# Substitutions in an antibody Fv against a MoaD family protein

The target is a MoaD family protein.

Target sequence: MSLTVELRFYAHLRDIVGQKTIERSFAGETTVRDVLDELVEEFPELADHVFDEDEALRTTLVVRKDRSNVSGDESVTDGDSLALTTQIVGGRV

Starting antibody Fv: VH: QVQLQESGPGLVAPSQSLSITCTVSGFSLTLYYVNWVRQPPGKGLEWLGMINSSGSPSYNSALKSRLSISKDNSKSQVFLKMNSLHTDDTARYYCARANVFRMKYWGQGTTVTVSS VL: DIVLTQSPASLSASVGETVTITCRASGNIDKKLAWYQQKQGKSPQLLVYYASRLKDGVPSRFSGSGSGTQYSLKINSLQPDDFGSYYCQHKYSRIVTFGGGTKLEIK

Structure prediction before any mutation:
Amino acid sequence: MSLTVELRFYAHLRDIVGQKTIERSFAGETTVRDVLDELVEEFPELADHVFDEDEALRTTLVVRKDRSNVSGDESVTDGDSLALTTQIVGGRV
Amino acid sequence: QVQLQESGPGLVAPSQSLSITCTVSGFSLTLYYVNWVRQPPGKGLEWLGMINSSGSPSYNSALKSRLSISKDNSKSQVFLKMNSLHTDDTARYYCARANVFRMKYWGQGTTVTVSS
Amino acid sequence: DIVLTQSPASLSASVGETVTITCRASGNIDKKLAWYQQKQGKSPQLLVYYASRLKDGVPSRFSGSGSGTQYSLKINSLQPDDFGSYYCQHKYSRIVTFGGGTKLEIK
Repeated sequence: MSLTVELRFYAHLRDIVGQKTIERSFAGETTVRDVLDELVEEFPELADHVFDEDEALRTTLVVRKDRSNVSGDESVTDGDSLALTTQIVGGRV
Repeated sequence: QVQLQESGPGLVAPSQSLSITCTVSGFSLTLYYVNWVRQPPGKGLEWLGMINSSGSPSYNSALKSRLSISKDNSKSQVFLKMNSLHTDDTARYYCARANVFRMKYWGQGTTVTVSS
Repeated sequence: DIVLTQSPASLSASVGETVTITCRASGNIDKKLAWYQQKQGKSPQLLVYYASRLKDGVPSRFSGSGSGTQYSLKINSLQPDDFGSYYCQHKYSRIVTFGGGTKLEIK
């Protein structure tokens, strides 16, 4: 069983990937975290934007599905589109 | 803090099956990979397999026919099963939390001896 | 599958010396390589990942380098605590491979 996911990139993430949109296939049950892990394996420069030092997803990473923010453990299904961007949280030091 | 601890049988007879449990704390198995690695006495590290965040395992191709890796997210446990044991399966067995690039956290390991 | 060949298999060096351990991959691994230290009787400990990134808390006298198929771990100003075994490791597509190891003995 495989599923295909569209990945849309914004801001600096798009510069790293070199494309606005890519499609990738995954075998079996898949979570957002699995998608992000494989994406970082393919594009290692994403790592510092996706993961913190303890390997948790950064709070500045925003992943959206169907215009809603989703967490790493959310399931992904065939034909889903995930939008990925980063955001600066406030202007404080 | 992240911790992993292996628990296994110690001594097992040849031709029997090995079962080892890795109990984890400080992180969720739904968000991280866990690897199994063994080390025979006086020898190097051998990767056995892994289980990803969604519960899909992958295995060392040379050992795949004898291995099964599974997990129970609610119990924070990862399981290794190896069938048809030989005396050269004697080793220290580790579980390790990994991400894409590295195995940052390791258990202490548990020694399994395969002997009559 | 990628094969990692470490060299030397063992070496001896004195405190204060600089040593280099190498890891050669059978194909391009694009810096997807980590280095581990294992002291006798202990679990492996991560030193370097993504070829050259030092794990937090690892002394800066350790450094990793390389690209393509050729990678090195360099240890400047050896300390007594540095002896033990060193392993390189590659991961891609949910398959992991270790090098054969290098035993570092202090003279």

All structures and binding outcomes here are predictions, with no experimental measurements behind them.

## Heavy-chain R97→N

Heavy-chain R97→N, in CDR-H3 (numbering runs sequentially along each chain), is a large predicted loss against the parent sequence, which is initially the starting Fv. R97 forms salt bridges with target D54 and E55 and hydrogen-bonds to the D54 backbone. Asparagine, shorter and neutral, makes no lasting contact. This acidic loop probably calls for the reach and positive charge of arginine, and R97 stays.

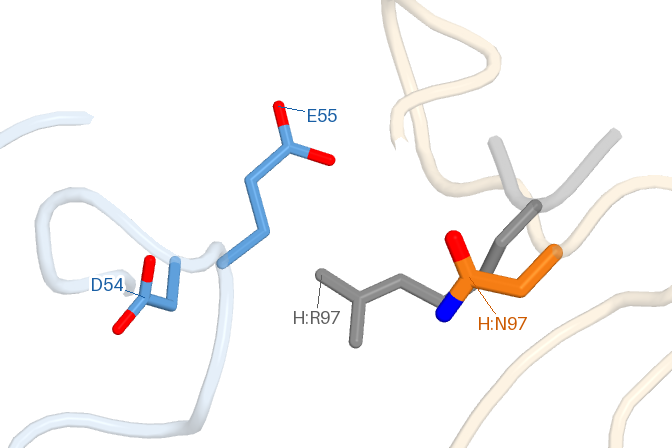
Heavy-chain R97→N beside target D54 and E55, with the old side chain in gray, the new one in orange and target residues in blue. In every panel, a dashed line is a polar contact in that particular model; a bond that most other predictions lack is treated as absent in the text.

## Heavy-chain V100→P

With V100→P in heavy-chain CDR-H3, the mutant ranks far worse than the parent sequence. Valine rests against target D37, V40 and E41. Proline keeps D37 and E41 but exchanges V40 for F51. Its ring also restricts the backbone and removes the amide hydrogen, so the cost may lie in loop geometry as well as packing. Valine is kept.

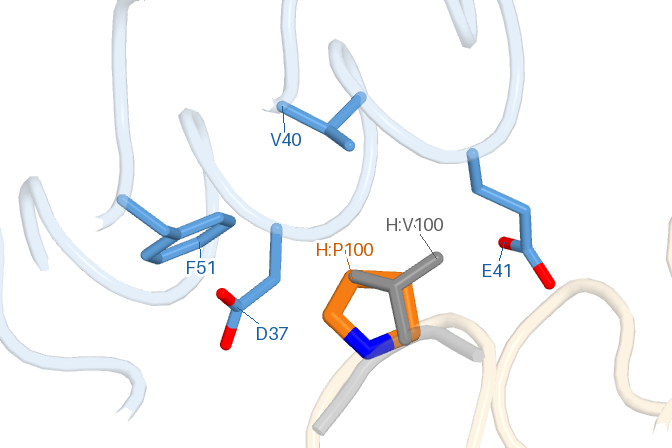
Heavy-chain V100→P with target D37, V40, E41 and F51.

## Heavy-chain L31→I

The CDR-H1 substitution heavy-chain L31→I is computed to be strongly unfavorable. Leucine lies against target G72 and D73 while its backbone hydrogen-bonds to target R33. Isoleucine only grazes R33. Although the residues are the same size, isoleucine branches closer to the backbone, which may keep it from settling against this surface. The parent sequence is unchanged.

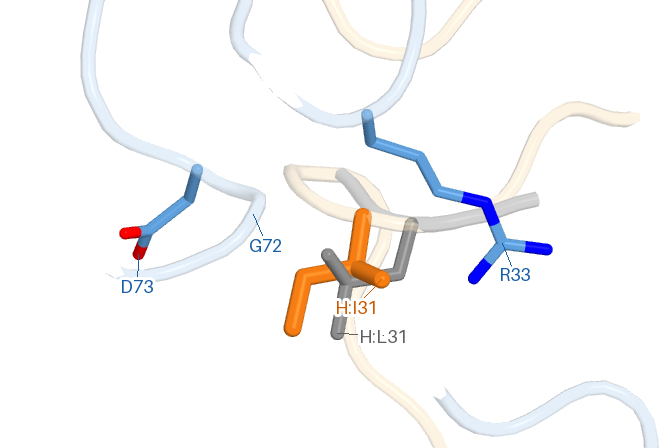
Heavy-chain L31→I near target R33, G72 and D73.

## Heavy-chain V100→P and F101→R

Combining heavy-chain V100→P and F101→R makes the Fv much less likely to bind, by the model. In the parent sequence these CDR-H3 neighbors cover target D37, V40, E41 and P44. The mutant cannot be placed reliably on the target, so its contacts are unknown. Since proline alone already ranks far worse, the effect of arginine cannot be separated out. Neither is adopted.

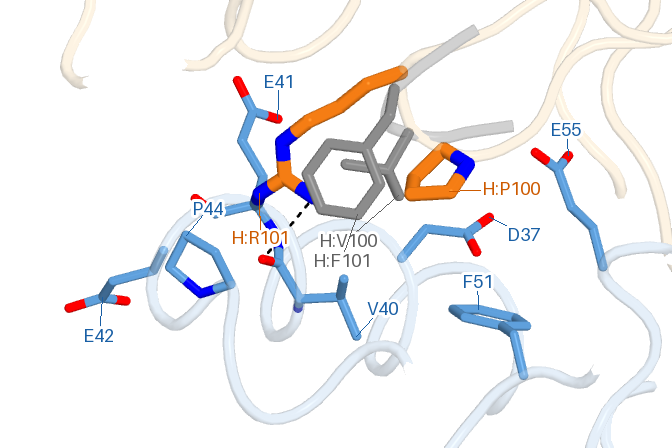
Heavy-chain V100→P and F101→R with target D37, V40, E41, E42, P44, F51 and E55.

## Heavy-chain Y105→W

Heavy-chain Y105→W, at the end of CDR-H3, scores far below the parent sequence. Tyrosine hydrogen-bonds to target D54, whereas tryptophan finds no stable partner. Elsewhere, light-chain K91 loses its salt bridge to target E41, and heavy-chain Y33 and S53 gain hydrogen bonds. The bulkier ring probably cannot present a donor to the carboxylate as the tyrosine hydroxyl can, and Y105 remains.

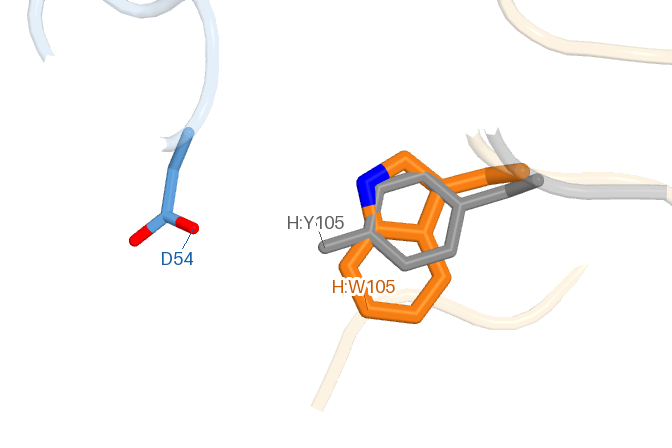
Heavy-chain Y105→W next to target D54.

## Heavy-chain S53→G and S54→N

A large predicted loss follows heavy-chain S53→G and S54→N in CDR-H2. S53 lightly brushes target T31, R33, D34 and D37, and glycine brushes only D34. N54 preserves the hydrogen bond to the target E29 backbone and lies along E29, T30 and T31, but lacks serine's bond to D34. That missing bond or the flexibility of glycine could be responsible. Both serines stay.

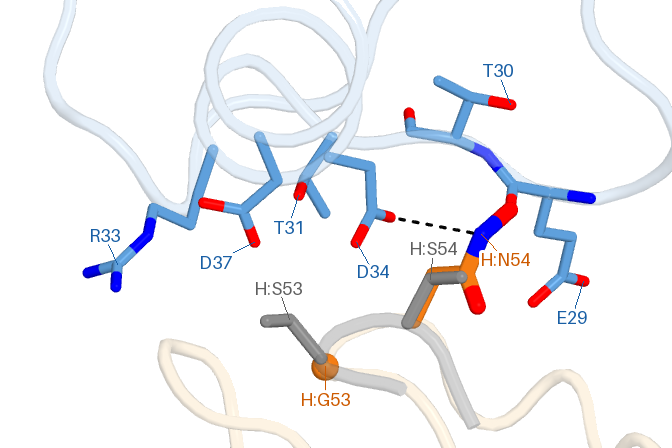
Heavy-chain S53→G and S54→N with target E29, T30, T31, R33, D34 and D37.

## Light-chain R94→G

Light-chain R94→G, in CDR-L3, ranks far worse and is set aside. Arginine only skims target E38 and E41, and glycine has no persistent contact. The salt bridge from light-chain K91 to E41 also disappears, while the heavy chain gains hydrogen bonds. The direct contacts explain little here. Losing positive charge near an acidic helix, or loosening the loop, may contribute.

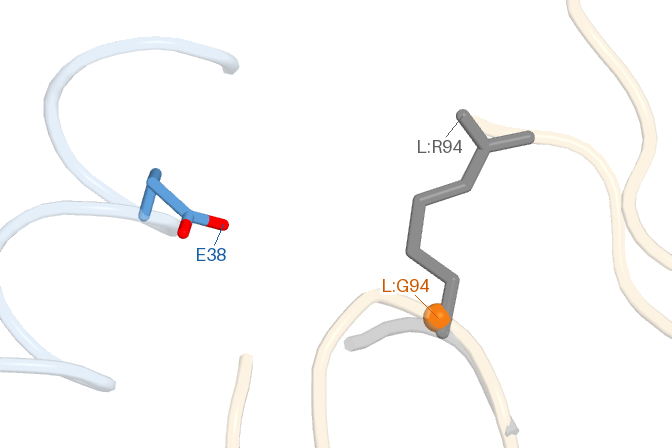
Light-chain R94→G near target E38.

## Heavy-chain F101→I

By the model, heavy-chain F101→I leaves the Fv far less likely to bind. Phenylalanine sits against the nonpolar target residues V40 and P44, while isoleucine leaves them and merely grazes E55. Heavy-chain N99 and K104 also lose contacts with target E55 and E53, respectively. A broad, flat ring seems to suit this patch better than a short branched chain, and F101 is retained.

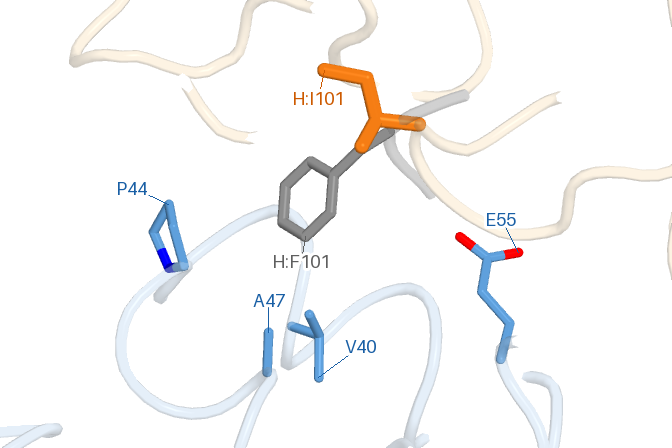
Heavy-chain F101→I with target V40, P44, A47 and E55.

## Light-chain Y50→F

Light-chain Y50→F, in CDR-L2, ranks about level with the parent sequence. Either ring rests on target P44, a common pairing between an aromatic residue and proline. Because the substitution removes only the hydroxyl, the result suggests that this group adds little. With no clear predicted gain, the parent sequence keeps tyrosine.

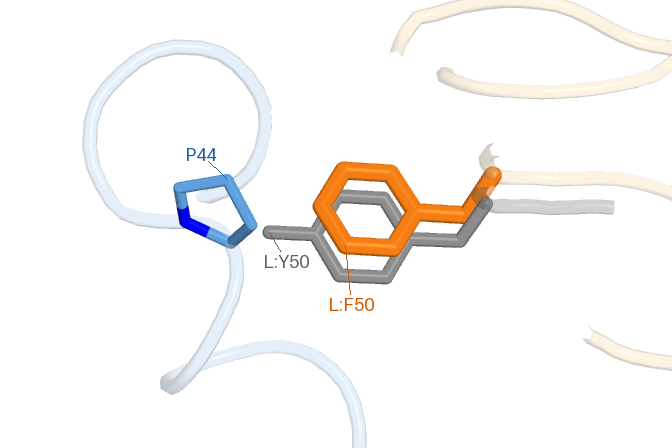
Light-chain Y50→F beside target P44.

## Heavy-chain Y32→D

Heavy-chain Y32→D, in CDR-H1, is computed to be highly unfavorable. Tyrosine leans on target E55, and aspartate instead forms a salt bridge with target R33. Heavy-chain Y33 and S53 gain hydrogen bonds too. These additions may be outweighed by the lost ring packing, or by the cost of bringing a negative charge to a largely acidic surface. Y32 stays.

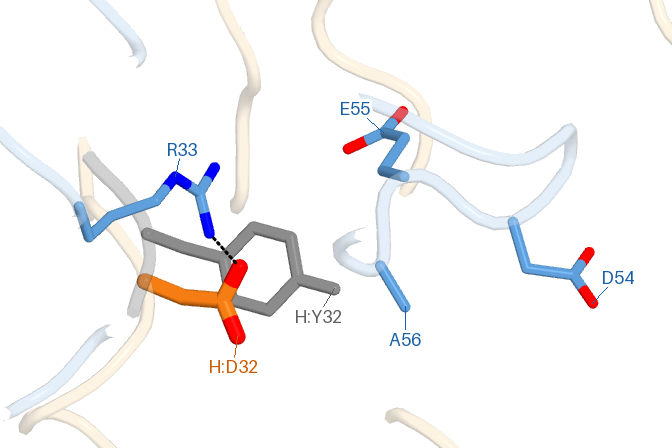
Heavy-chain Y32→D with target R33, D54, E55 and A56.

## Heavy-chain L31→Q

The heavy-chain L31→Q mutant scores far below the parent sequence and is dropped. Its backbone still hydrogen-bonds to target R33, but the polar side chain no longer lies against G72 and D73. As with isoleucine, the particular fit of leucine appears to be lost, and the backbone bond alone does not seem to be enough.

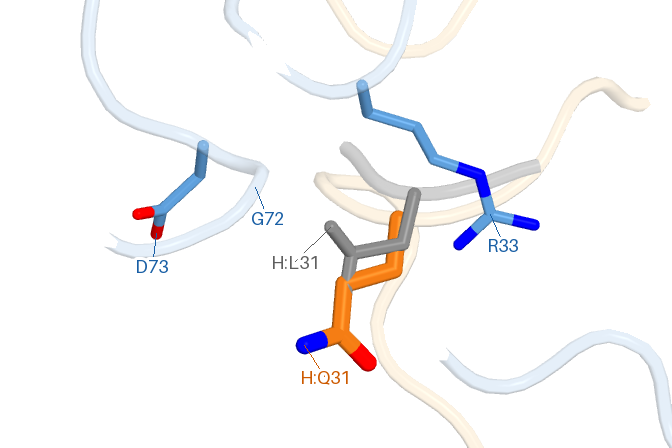
Heavy-chain L31→Q near target R33, G72 and D73.

## Heavy-chain N99→Y and light-chain K32→Y

Together, heavy-chain N99→Y and light-chain K32→Y give a large predicted loss. In the parent sequence, N99 of CDR-H3 touches target E55, while K32 of CDR-L1 lies against target E41 and hydrogen-bonds to its backbone. The mutant has no dependable modelled position. Crowding by the rings and removal of a positive charge are both plausible causes, but neither substitution can be singled out. Both are discarded.

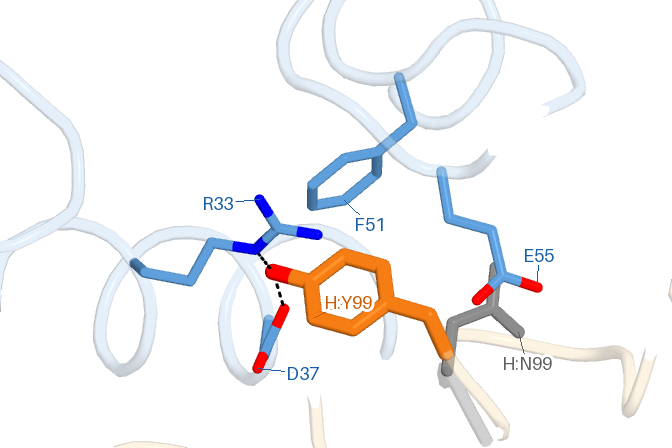
Heavy-chain N99→Y with target R33, D37, F51 and E55.

## Heavy-chain R102→K and light-chain K32→R

Pairing heavy-chain R102→K with light-chain K32→R makes the Fv more likely to bind, by the model. In CDR-H3, K102 still rests on target E55 but lacks arginine's salt bridge to it and hydrogen bond to the E53 backbone. Light-chain R32 keeps the bond to the target E41 backbone without lysine's packing. Heavy-chain S54 gains contact with target T30.

Both substitutions preserve positive charge, but the contacts do not explain the predicted gain, and the credit belongs to the pair. This mutant becomes the parent sequence.

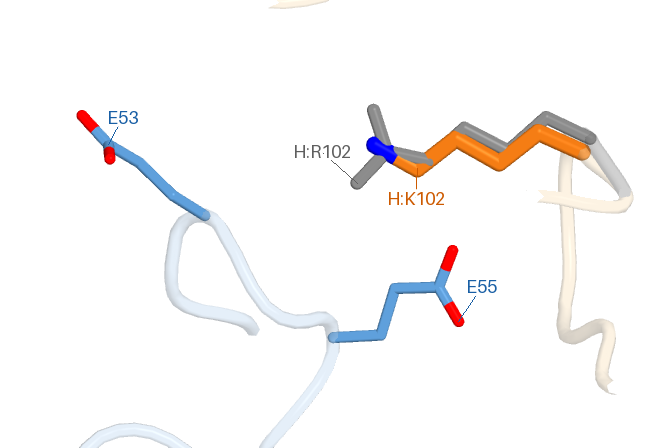
Heavy-chain R102→K beside target E53 and E55.

## Heavy-chain S54→N

On its own, heavy-chain S54→N ranks far worse than the new parent sequence. Asparagine holds the hydrogen bond to the target E29 backbone but gives up serine's contact with T30 and bond to D34. Heavy-chain S53 picks up a bond to D34, apparently without compensating. Both N54 mutants lack the link from position 54 to D34, which suggests that the small hydroxyl is well placed. Serine remains.

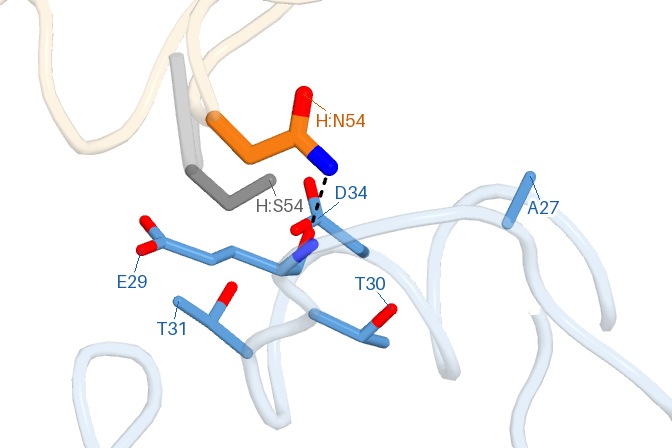
Heavy-chain S54→N with target A27, E29, T30, T31 and D34.

## Heavy-chain F101→Y

Adding a hydroxyl through heavy-chain F101→Y is computed to be strongly unfavorable. Phenylalanine now covers target V40, P44 and A47. Tyrosine hydrogen-bonds to the V40 backbone but stays packed only against P44, and heavy-chain V100 loses contact with target F51. The polar tip may shift the ring away from its nonpolar seat. F101 is kept.

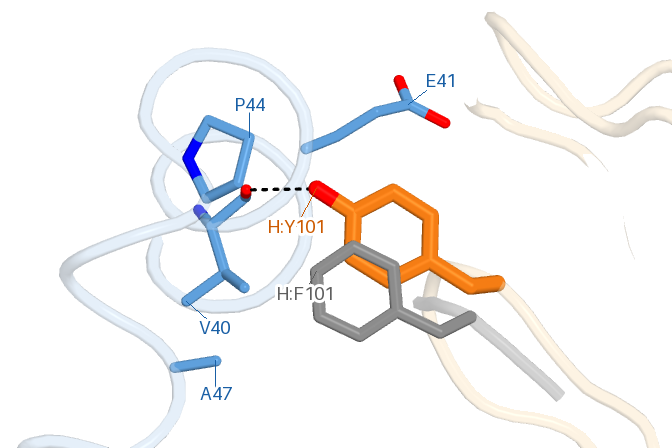
Heavy-chain F101→Y with target V40, E41, P44 and A47.

## Heavy-chain L31→F

Heavy-chain L31→F brings a large predicted loss. Like leucine, phenylalanine lies against target G72 and D73 and bonds through its backbone to target R33, so the contacts offer no explanation. Taken with isoleucine and glutamine, it suggests that the exact size and shape of leucine matter more than hydrophobicity alone. The parent sequence retains L31.

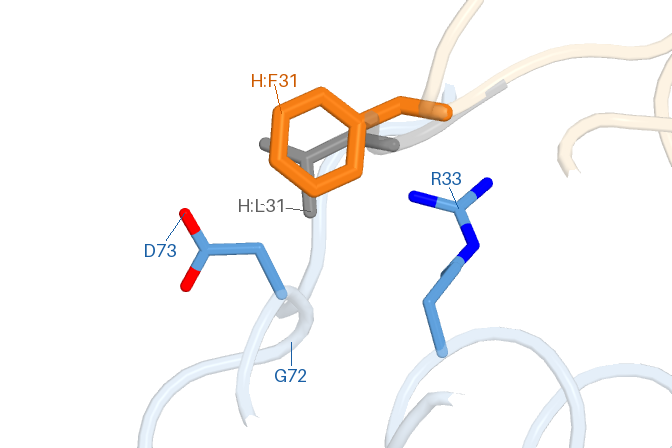
Heavy-chain L31→F near target R33, G72 and D73.

## Heavy-chain Y33→R

With heavy-chain Y33→R in CDR-H1, the mutant scores above the parent sequence. Tyrosine rests against target D37, whereas arginine forms salt bridges with D37 and E41. These acidic residues lie about one helical turn apart, and a long cationic side chain spanning them is a likely source of the predicted gain.

Elsewhere, heavy-chain N99 settles against D37 and the heavy-chain F101 backbone bonds to target E55, while light-chain K91 loses its salt bridge to E41. The substitution joins the parent sequence.

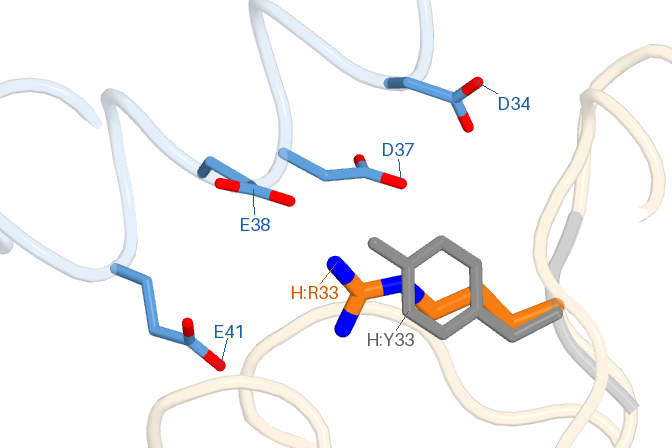
Heavy-chain Y33→R with target D34, D37, E38 and E41.

## Heavy-chain R33→F and K102→R

The mutant carrying heavy-chain R33→F and K102→R ranks far worse. Phenylalanine touches target D37 but cannot form salt bridges with D37 and E41. R102 regains its salt bridge to target E55, though it lacks the bond to the E53 backbone that K102 makes in the current parent sequence. The backbones of heavy-chain S53 and S54 also lose their bonds to target D34. Removing the charge at position 33 is a plausible cause, but the substitutions are not separated here. Neither is carried forward.

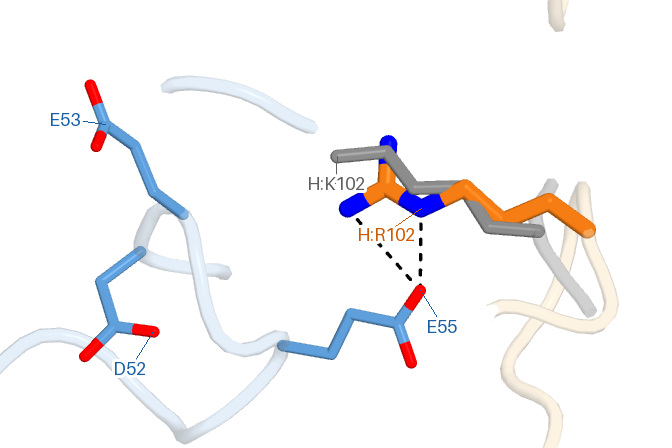
Heavy-chain K102→R beside target D52, E53 and E55.

## The final sequence

The best design carries heavy-chain Y33→R and R102→K with light-chain K32→R. It ranks far better than the starting Fv, and its interface is predicted with confidence.

Final Fv: VH: QVQLQESGPGLVAPSQSLSITCTVSGFSLTLYRVNWVRQPPGKGLEWLGMINSSGSPSYNSALKSRLSISKDNSKSQVFLKMNSLHTDDTARYYCARANVFKMKYWGQGTTVTVSS VL: DIVLTQSPASLSASVGETVTITCRASGNIDKRLAWYQQKQGKSPQLLVYYASRLKDGVPSRFSGSGSGTQYSLKINSLQPDDFGSYYCQHKYSRIVTFGGGTKLEIK

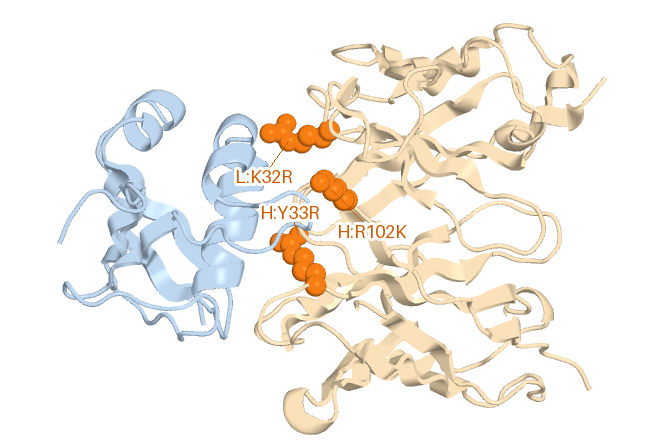
The whole final complex, with the target in pale blue, the Fv in pale orange and side chains that differ from the start as orange spheres.

## What this target wants from a binder

The predictions favor positive side chains facing this largely acidic site. Heavy-chain R33 spans target D37 and E41, while heavy-chain R97, K102 and K104 engage the target loop from E53 to E55. Light-chain R32 reaches the target E41 backbone, and light-chain R53 pairs with target D48. Heavy-chain K102 and light-chain R32 are supported only as a pair.

Among these charges, the model prefers closely fitted nonpolar residues: heavy-chain L31 against target G72 and D73, and heavy-chain V100 and F101 over target V40, P44, A47 and F51. It favors hydroxyls at heavy-chain S54 and Y105, facing target D34 and D54, respectively. At light-chain position 50, either tyrosine or phenylalanine suits target P44.

The predictions argue against removing the arginine at heavy-chain 97 or light-chain 94. In the heavy chain, they also disfavor aspartate at 32, proline at 100, and even the conservative replacements tried at 31, 54, 101 and 105. An added hydrogen bond or salt bridge is not enough to justify a substitution, since many mutants that gain one still rank far worse.